A histidine stood on a helix at the binding site, near a stretch of leucine and aromatic side chains bordered by charged ones. It belonged to the target, an ATP-binding cassette domain-containing protein from Actinomycetota.

Target sequence: MLDCQNLVVTYESTPVLQNLSIYIGAGEIVALTGPSGSGKTTLLRCIAGLEVVESGTILLSGEEITSKPAHLRRIGLVFQDNQLFPHLNVAKNISYSLMVQGTKQKLMDEKVAEVLELVGLTHLSQREVFKLSGGEAKRIAVARALVAQPKVLLLDEPLNGLDKELHARLLADLGTLLRLRGTTTLHVTHDQDEANAIADRVLDIRNLMPH

Starting design, a 94-residue minibinder: GPITIEDVQEKLFDRPDILDDAEAILLDLQDEARKDPEKAIKRAEEYAKEYPKAREVLEMMIEAAKALLKSGESVENFFKKLLNFVTLFIRARQ

Backbone model:
Amino acid sequence: MLDCQNLVVTYESTPVLQNLSIYIGAGEIVALTGPSGSGKTTLLRCIAGLEVVESGTILLSGEEITSKPAHLRRIGLVFQDNQLFPHLNVAKNISYSLMVQGTKQKLMDEKVAEVLELVGLTHLSQREVFKLSGGEAKRIAVARALVAQPKVLLLDEPLNGLDKELHARLLADLGTLLRLRGTTTLHVTHDQDEANAIADRVLDIRNLMPH
Amino acid sequence: GPITIEDVQEKLFDRPDILDDAEAILLDLQDEARKDPEKAIKRAEEYAKEYPKAREVLEMMIEAAKALLKSGESVENFFKKLLNFVTLFIRARQ
């Protein structure tokens, strides 16, 4: 499904990605681990088209997307800082993609209710985003990405900063949903136990680059 | 008061006609600002001349970026956040 071949990225002559290669099969959940600053976020942004790649190739379902604009890649990215639309309430944030596509209001309401139930936030549908806690904002960003139904979902520390009980529940529920939908997923986390619990395979980014 | 990232985001939200150009421009500006924030701002001024439809929004970005540079805040993070924002808006149209 997703095939990254020999990706190179350098910041001010400092290597960030050094001929990095990774392959993710259709419907596979892969967790990516590694130390802070090891290039995990940069890799996600390269795949999504939000960072310039100096060399290498990115293929999605056999189609080269390396030079495609980010919006044409059909890749969902949940950012570490969430990036909710501050002028839209929770429901409108989640349903934005459906609204632009002209989806009927009743169908939009149904899909919003479904994903809000998944993330345990049905009561916040009309809430303004500046009133959300960090953990609530993370769950809303995940819900928004799921409503869009991307071919590939990229998650950048999506469960970071949640209390233990909520973390365990969302980890289980997210993993179940991703498998039920067959969503091809790259899940970046610093938490090895989280990686082992959600993923079909766990990779350390340092092992994806030549020595 | 000074132009904020939220002011630019609101303007971009109302301008679906320029979002494809804005995405490409912001990718370039983010990359340039990582290397040289002042050069990135000059590049943004060049883009404002090259893209008349986006000029108003680009001028807002330039004004905000200059204020951030003067206060010592990250111009790269400003363009990065805008790029993330624009991409989320456009992706829905696919």

All structures and changes in binding described here were computed, and none was checked by experiment.

The binder's fifth helix lay across target Leu50, Phe79, Phe85 and Tyr96, while its second helix reached from target Tyr11 to that histidine, His71. Each candidate was made from the current lead, the best design up to that point, and compared with it. Swaps were carried forward only when their candidate became the lead.

The first candidate carried E23T, in the second helix. Binder Glu23 had rested against target Ala70 and His71, hydrogen bonding to their backbone and to the histidine side chain. Predicted affinity was about the same, and the starting design remained the lead. Threonine kept a hydrogen bond to His71, which may have been enough in this setting.

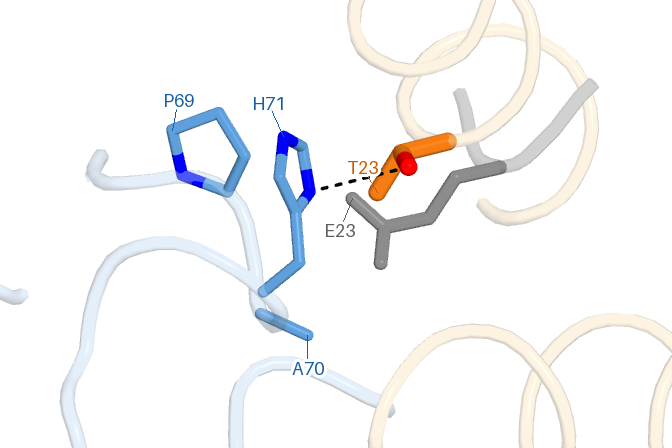
E23T beside target Ala70 and His71, with the old side chain in gray, the new one in orange and target residues in blue. Throughout, dashed lines are the polar contacts of just the one model drawn; the text follows the consensus of the predictions, so the two can differ.

R91S replaced a fifth-helix arginine that had hydrogen bonded to the backbone of target Ile75. This candidate ranked better and became the current lead. Serine only grazed target Ala70 and His71, so new contacts did not explain the gain. Possibly, fitting a long, charged side chain into the interface had cost more than its hydrogen bond returned.

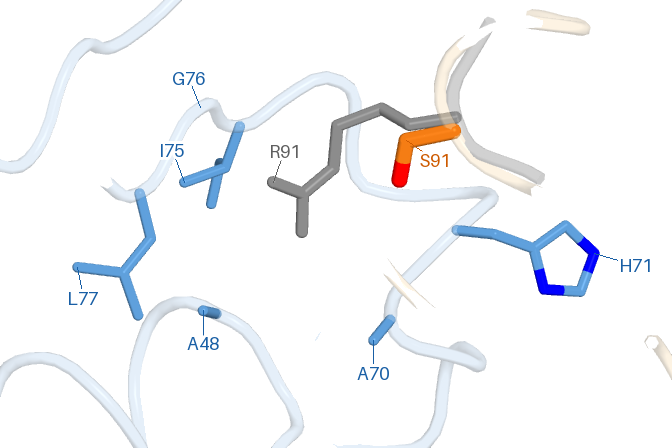
R91S with target Ala70, His71 and Ile75.

Next came E23Q+A44I+F89E. Binder Glu23 had hydrogen bonded to target His71, Ala44 in the third helix had no lasting target contact, and Phe89 in the fifth had leaned on target Tyr96. Computed binding went down sharply. The binder could not be placed on the target with confidence, leaving no new contacts to read. Putting a charge against an aromatic surface was a plausible cause, but the three swaps could not be separated.

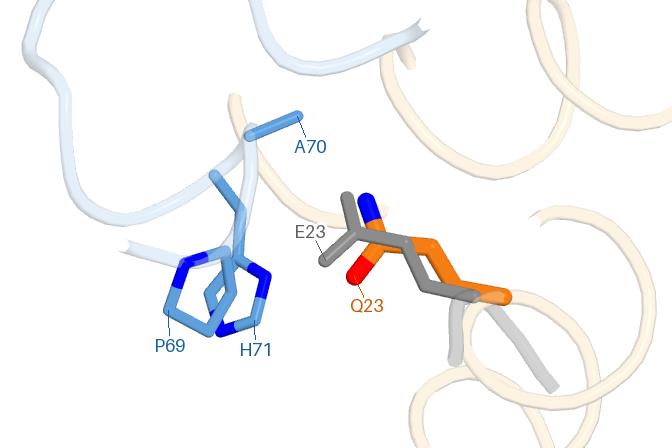
E23Q near target Pro69, Ala70 and His71.

E23H changed only the glutamate that held the side chain and backbone of target His71. The candidate was predicted to bind far more weakly. The new histidine merely brushed target Ala70, and binder Leu27 and Thr87 lost touch with target Glu51 and Ala70, respectively. A bulky ring probably could not reproduce the glutamate's hydrogen-bond geometry.

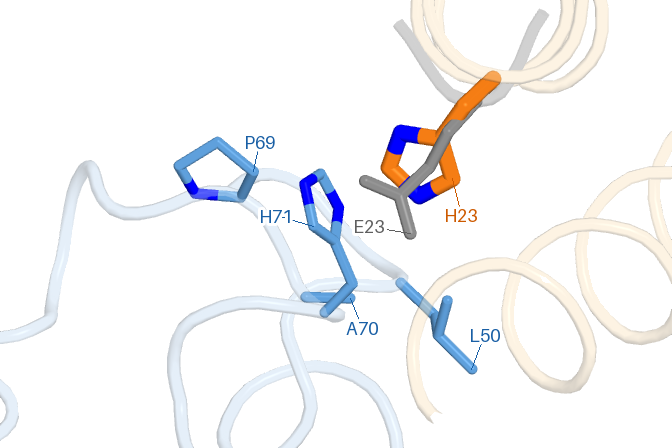
E23H among target Leu50, Ala70 and His71.

I90L altered a fifth-helix residue that also lay against target His71. Predicted affinity rose, and the swap joined R91S in the current lead. Leucine touched the same histidine. The two side chains are equal in size but branch at different carbons, so leucine may have fitted the ring more comfortably, or helped through its greater preference for helices.

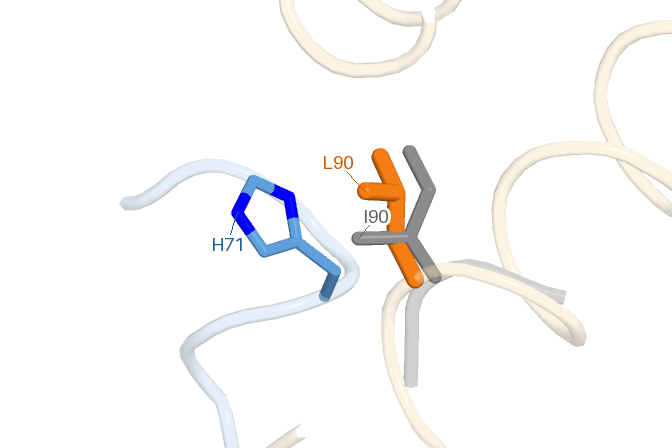
I90L next to target His71.

In the first helix, E10K reversed the charge of a glutamate that had touched target His87 and hydrogen bonded to it through the binder's backbone. The ranking hardly moved, and the swap was not kept. Lysine made no lasting target contact, which suggested that this peripheral interaction had contributed little.

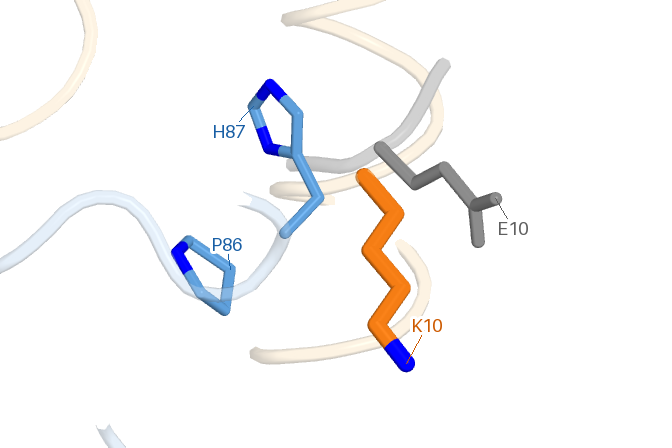
E10K with target Pro86 and His87.

D20E+D31R changed two positions in the second helix. Binder Asp20 had only skimmed target His71, and Asp31 had no regular partner on the target. By the model, this candidate was more likely to bind, and it became the current lead. Glu20 now lay against target His71, and Arg31 against target Val52. Longer side chains may have bridged gaps that aspartate could not, although this comparison did not show which swap mattered.

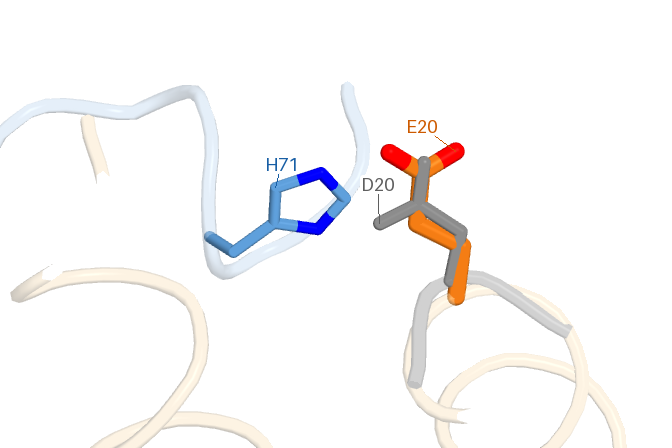
D20E beside target His71.

E23T was then tried on this lead, where binder Glu23 still hydrogen bonded to target His71. It ranked worse. This time threonine had no steady contact with the target, and binder Glu20 also came away from the histidine. The swap had been neutral when threonine kept a hydrogen bond, so losing that bond was the likely difference. A swap tolerated in one design need not be tolerated in a close relative.

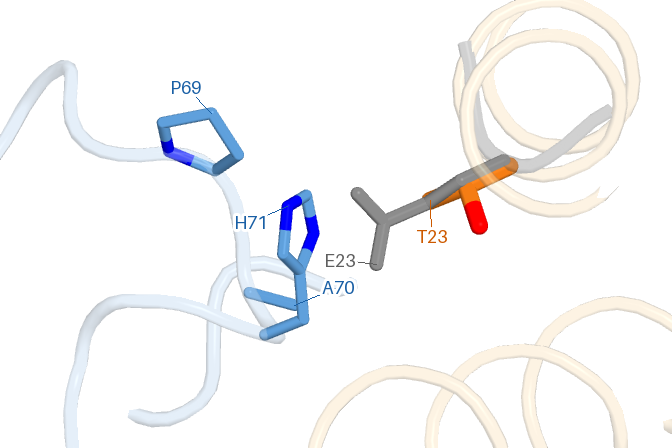
E23T with target Pro69, Ala70 and His71.

L90K put a lysine in place of the binder leucine resting on target His71. Predicted affinity fell steeply. Lysine still touched the ring, but binder Glu20 no longer did, and the backbone of binder Lys81 lost its hydrogen bond to target Gln83. Since isoleucine and leucine had both fared better, the position seemed to need a nonpolar side chain, perhaps because a charge there was partly cut off from water.

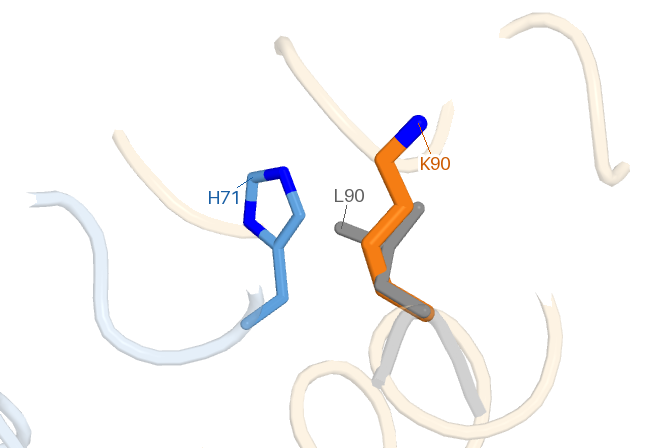
L90K next to target His71.

L27P+R34I involved the second helix, where Leu27 had covered target Leu50 and Val52, and Arg34 had lain on target Tyr11 while forming a salt bridge with target Glu51. The pair ranked far worse. Proline made no lasting contact, and isoleucine kept Tyr11 but lost the salt bridge. Binder Gln30 also lost its hydrogen bond to the backbone of target Leu50. Proline lacks the backbone NH that a helix relies on and may have distorted this one, though either swap could have done the damage.

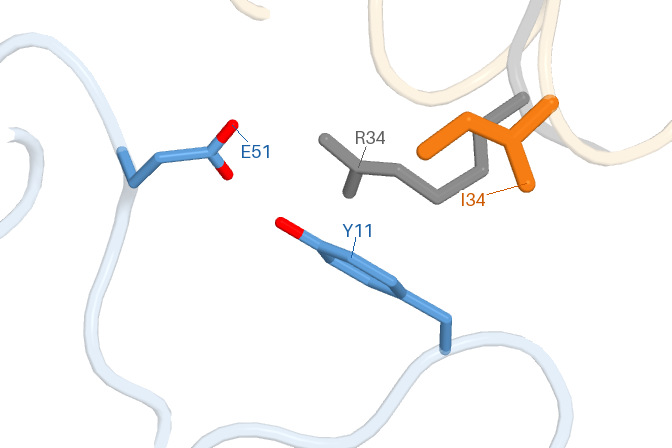
R34I with target Tyr11 and Glu51.

N84D+T87S changed the middle of the fifth helix. Binder Asn84 had hydrogen bonded to target Arg45 and touched target Phe79 and Gln83, while Thr87 had sat against target Leu50 and Ala70. Computed binding stayed level, and the lead was unchanged. Aspartate kept the packing and formed a salt bridge with Arg45, but came close to the negative charge of target Asp81. Serine made only glancing contacts. Gains and losses may have cancelled.

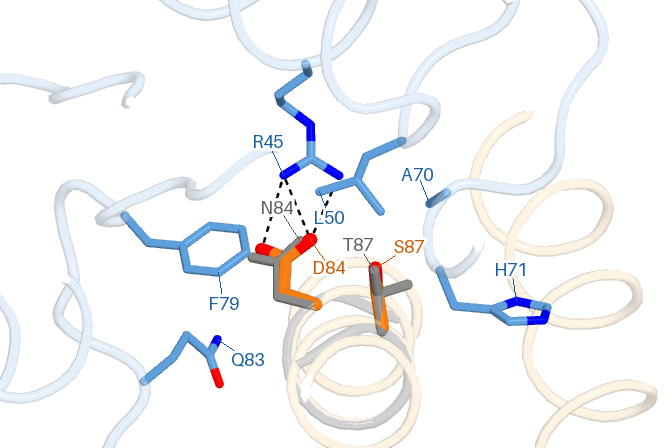
N84D+T87S among target Arg45, Leu50, Ala70, Phe79 and Gln83.

E10K returned on a lead in which binder Glu10 was only just within reach of target His87. Again the candidate ranked about the same and was set aside. Lysine found no steady partner, consistent with a position whose charge mattered little.

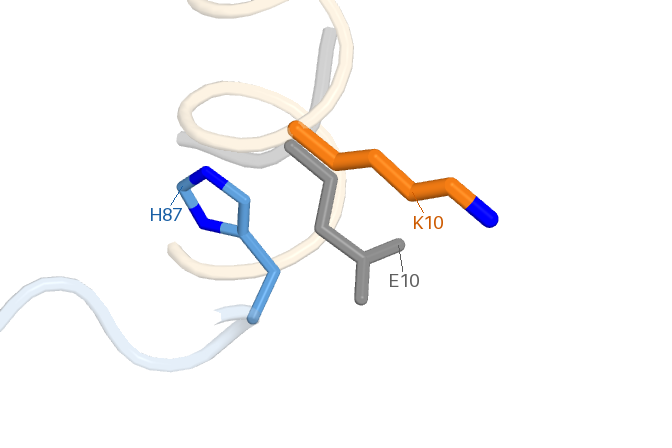
E10K near target His87.

N84D was also tested alone, replacing the asparagine that met target Arg45, Phe79 and Gln83. Predicted affinity was essentially unchanged, so asparagine stayed. The salt bridge to target Arg45 reappeared, as did the close approach to target Asp81. Attraction and repulsion probably offset each other, and the result implied that T87S had not been hiding a benefit in the earlier pair.

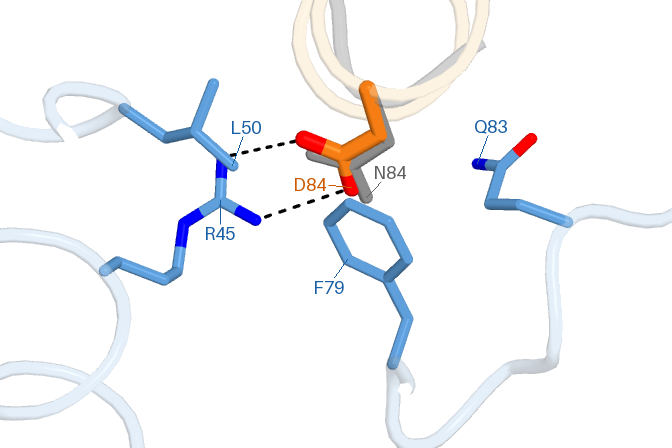
N84D with target Arg45, Phe79 and Gln83.

R34L+A92V+Q94Y touched both ends of the interface. Binder Arg34 had engaged target Tyr11 and Glu51, Ala92 in the fifth helix had nestled against target Tyr96 and Ser97, and the terminal Gln94 had met target His71 and Leu72. The model made this candidate much less likely to bind. Leucine kept Tyr11 without the salt bridge, valine added contact with target Val100, and the backbone of Tyr94 hydrogen bonded to target Arg74. Both candidates lacking Arg34 had fared badly, which cast suspicion on the lost salt bridge, but neither isolated it. Crowding by the larger residues was also possible.

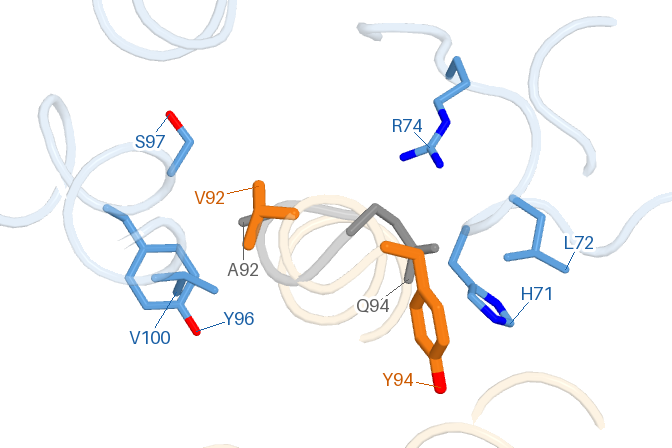
A92V+Q94Y with target His71, Leu72, Arg74, Tyr96, Ser97 and Val100.

E20A trimmed the binder glutamate that lay against target His71. Computed binding held about steady, and the lead kept Glu20. Alanine scarcely reached the histidine, while binder Ser91 moved into contact with it. The Glu20 contact therefore looked dispensable. The earlier gain from D20E+D31R may have come from Arg31, or from removing aspartate, which suits a helix less well than glutamate or alanine does.

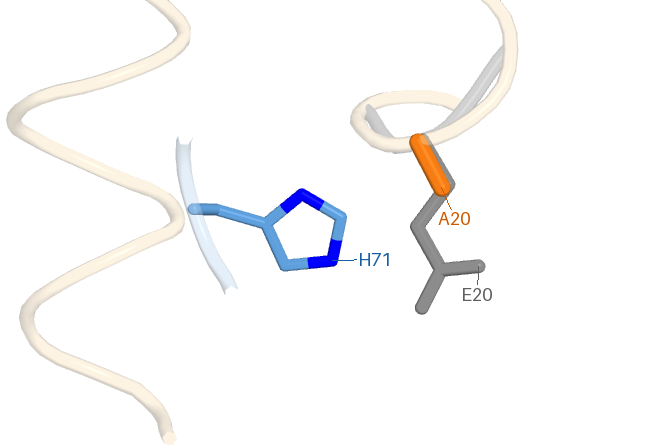
E20A beside target His71.

E10K+F85V+F89L combined the first-helix charge reversal with two fifth-helix swaps. Binder Glu10 had grazed target His87, binder Phe85 had rested on the target's own Phe85, and binder Phe89 on target Tyr96. The candidate was predicted to bind more tightly and became the current lead. Lys10 had no steady contact and Val85 only faint ones, but Leu89 reached both target Phe85 and Tyr96. The backbone of binder Ala92 also gained a hydrogen bond to target Gln101. Because E10K alone had been neutral, the smaller nonpolar pair probably let the helix settle better, though neither could be credited individually.

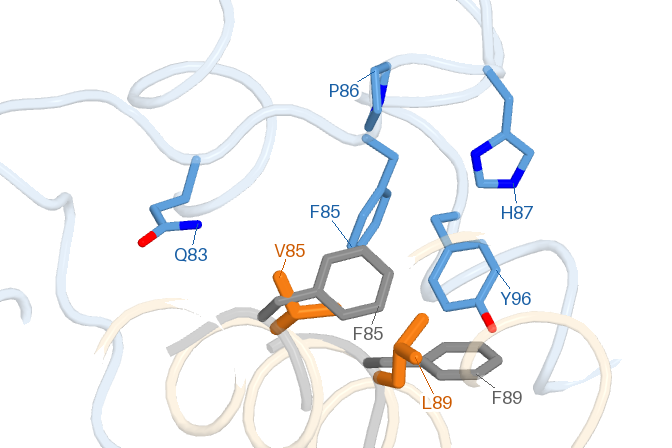
F85V+F89L with target Gln83, Phe85 and Tyr96.

K35D+N84Y replaced a second-helix lysine that had touched target Glu12, along with the asparagine that had hydrogen bonded to target Arg45 and Gln83 beside Phe79. The ranking was about the same, and neither swap was kept. Asp35 stayed against Glu12 despite their like charges. Tyr84 gave up the old hydrogen bonds for one to the backbone of target Leu77, and lay against that residue, Phe79 and Gln83. Its added reach may have balanced the lost bonds and the repulsion, or both swaps may have mattered little.

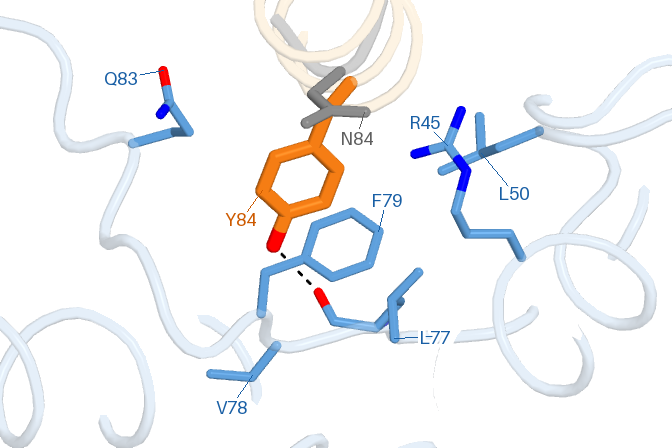
N84Y among target Arg45, Leu77, Phe79 and Gln83.

The best design overall was the lead produced by E10K+F85V+F89L. Relative to the start it carried E10K+D20E+D31R+F85V+F89L+I90L+R91S, and it ranked far better, with a confidently predicted interface.

Final sequence: GPITIEDVQKKLFDRPDILEDAEAILLDLQREARKDPEKAIKRAEEYAKEYPKAREVLEMMIEAAKALLKSGESVENFFKKLLNVVTLLLSARQ

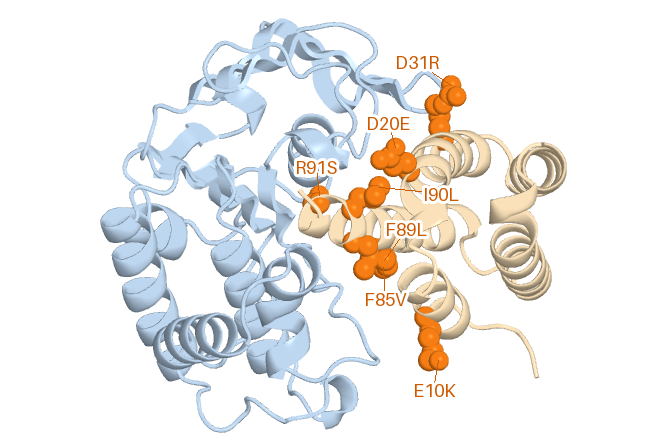
The whole final complex, with the target in pale blue, the binder in pale orange and side chains that differ from the start as orange spheres.

Taken together, the predictions favored a binder that met target His71 with both polar and nonpolar partners: a hydrogen-bonding glutamate at binder position 23 and a leucine at 90, with serine preferred to arginine at 91. Along the target's aromatic stretch of Phe79, Phe85 and Tyr96, they favored aliphatic side chains, with binder Val85 and Leu89 as a pair alongside the unchanged Leu88 and Ala92. Binder Phe13 also met target Tyr96 but was never varied. Toward the other end, the best design kept Leu27 on target Leu50 and Val52, and Arg34 on target Tyr11 and Glu51, although the evidence for both came from combined swaps.

Binder positions 10 and 20 were more forgiving, and position 84 accepted aspartate with no benefit from its salt bridge. The predictions argued against histidine at 23, against threonine there when it lost its hold on target His71, and against lysine at 90. With less certainty about the individual swaps, they also disfavored proline at 27, a negative charge at 89 and giving up the arginine at 34.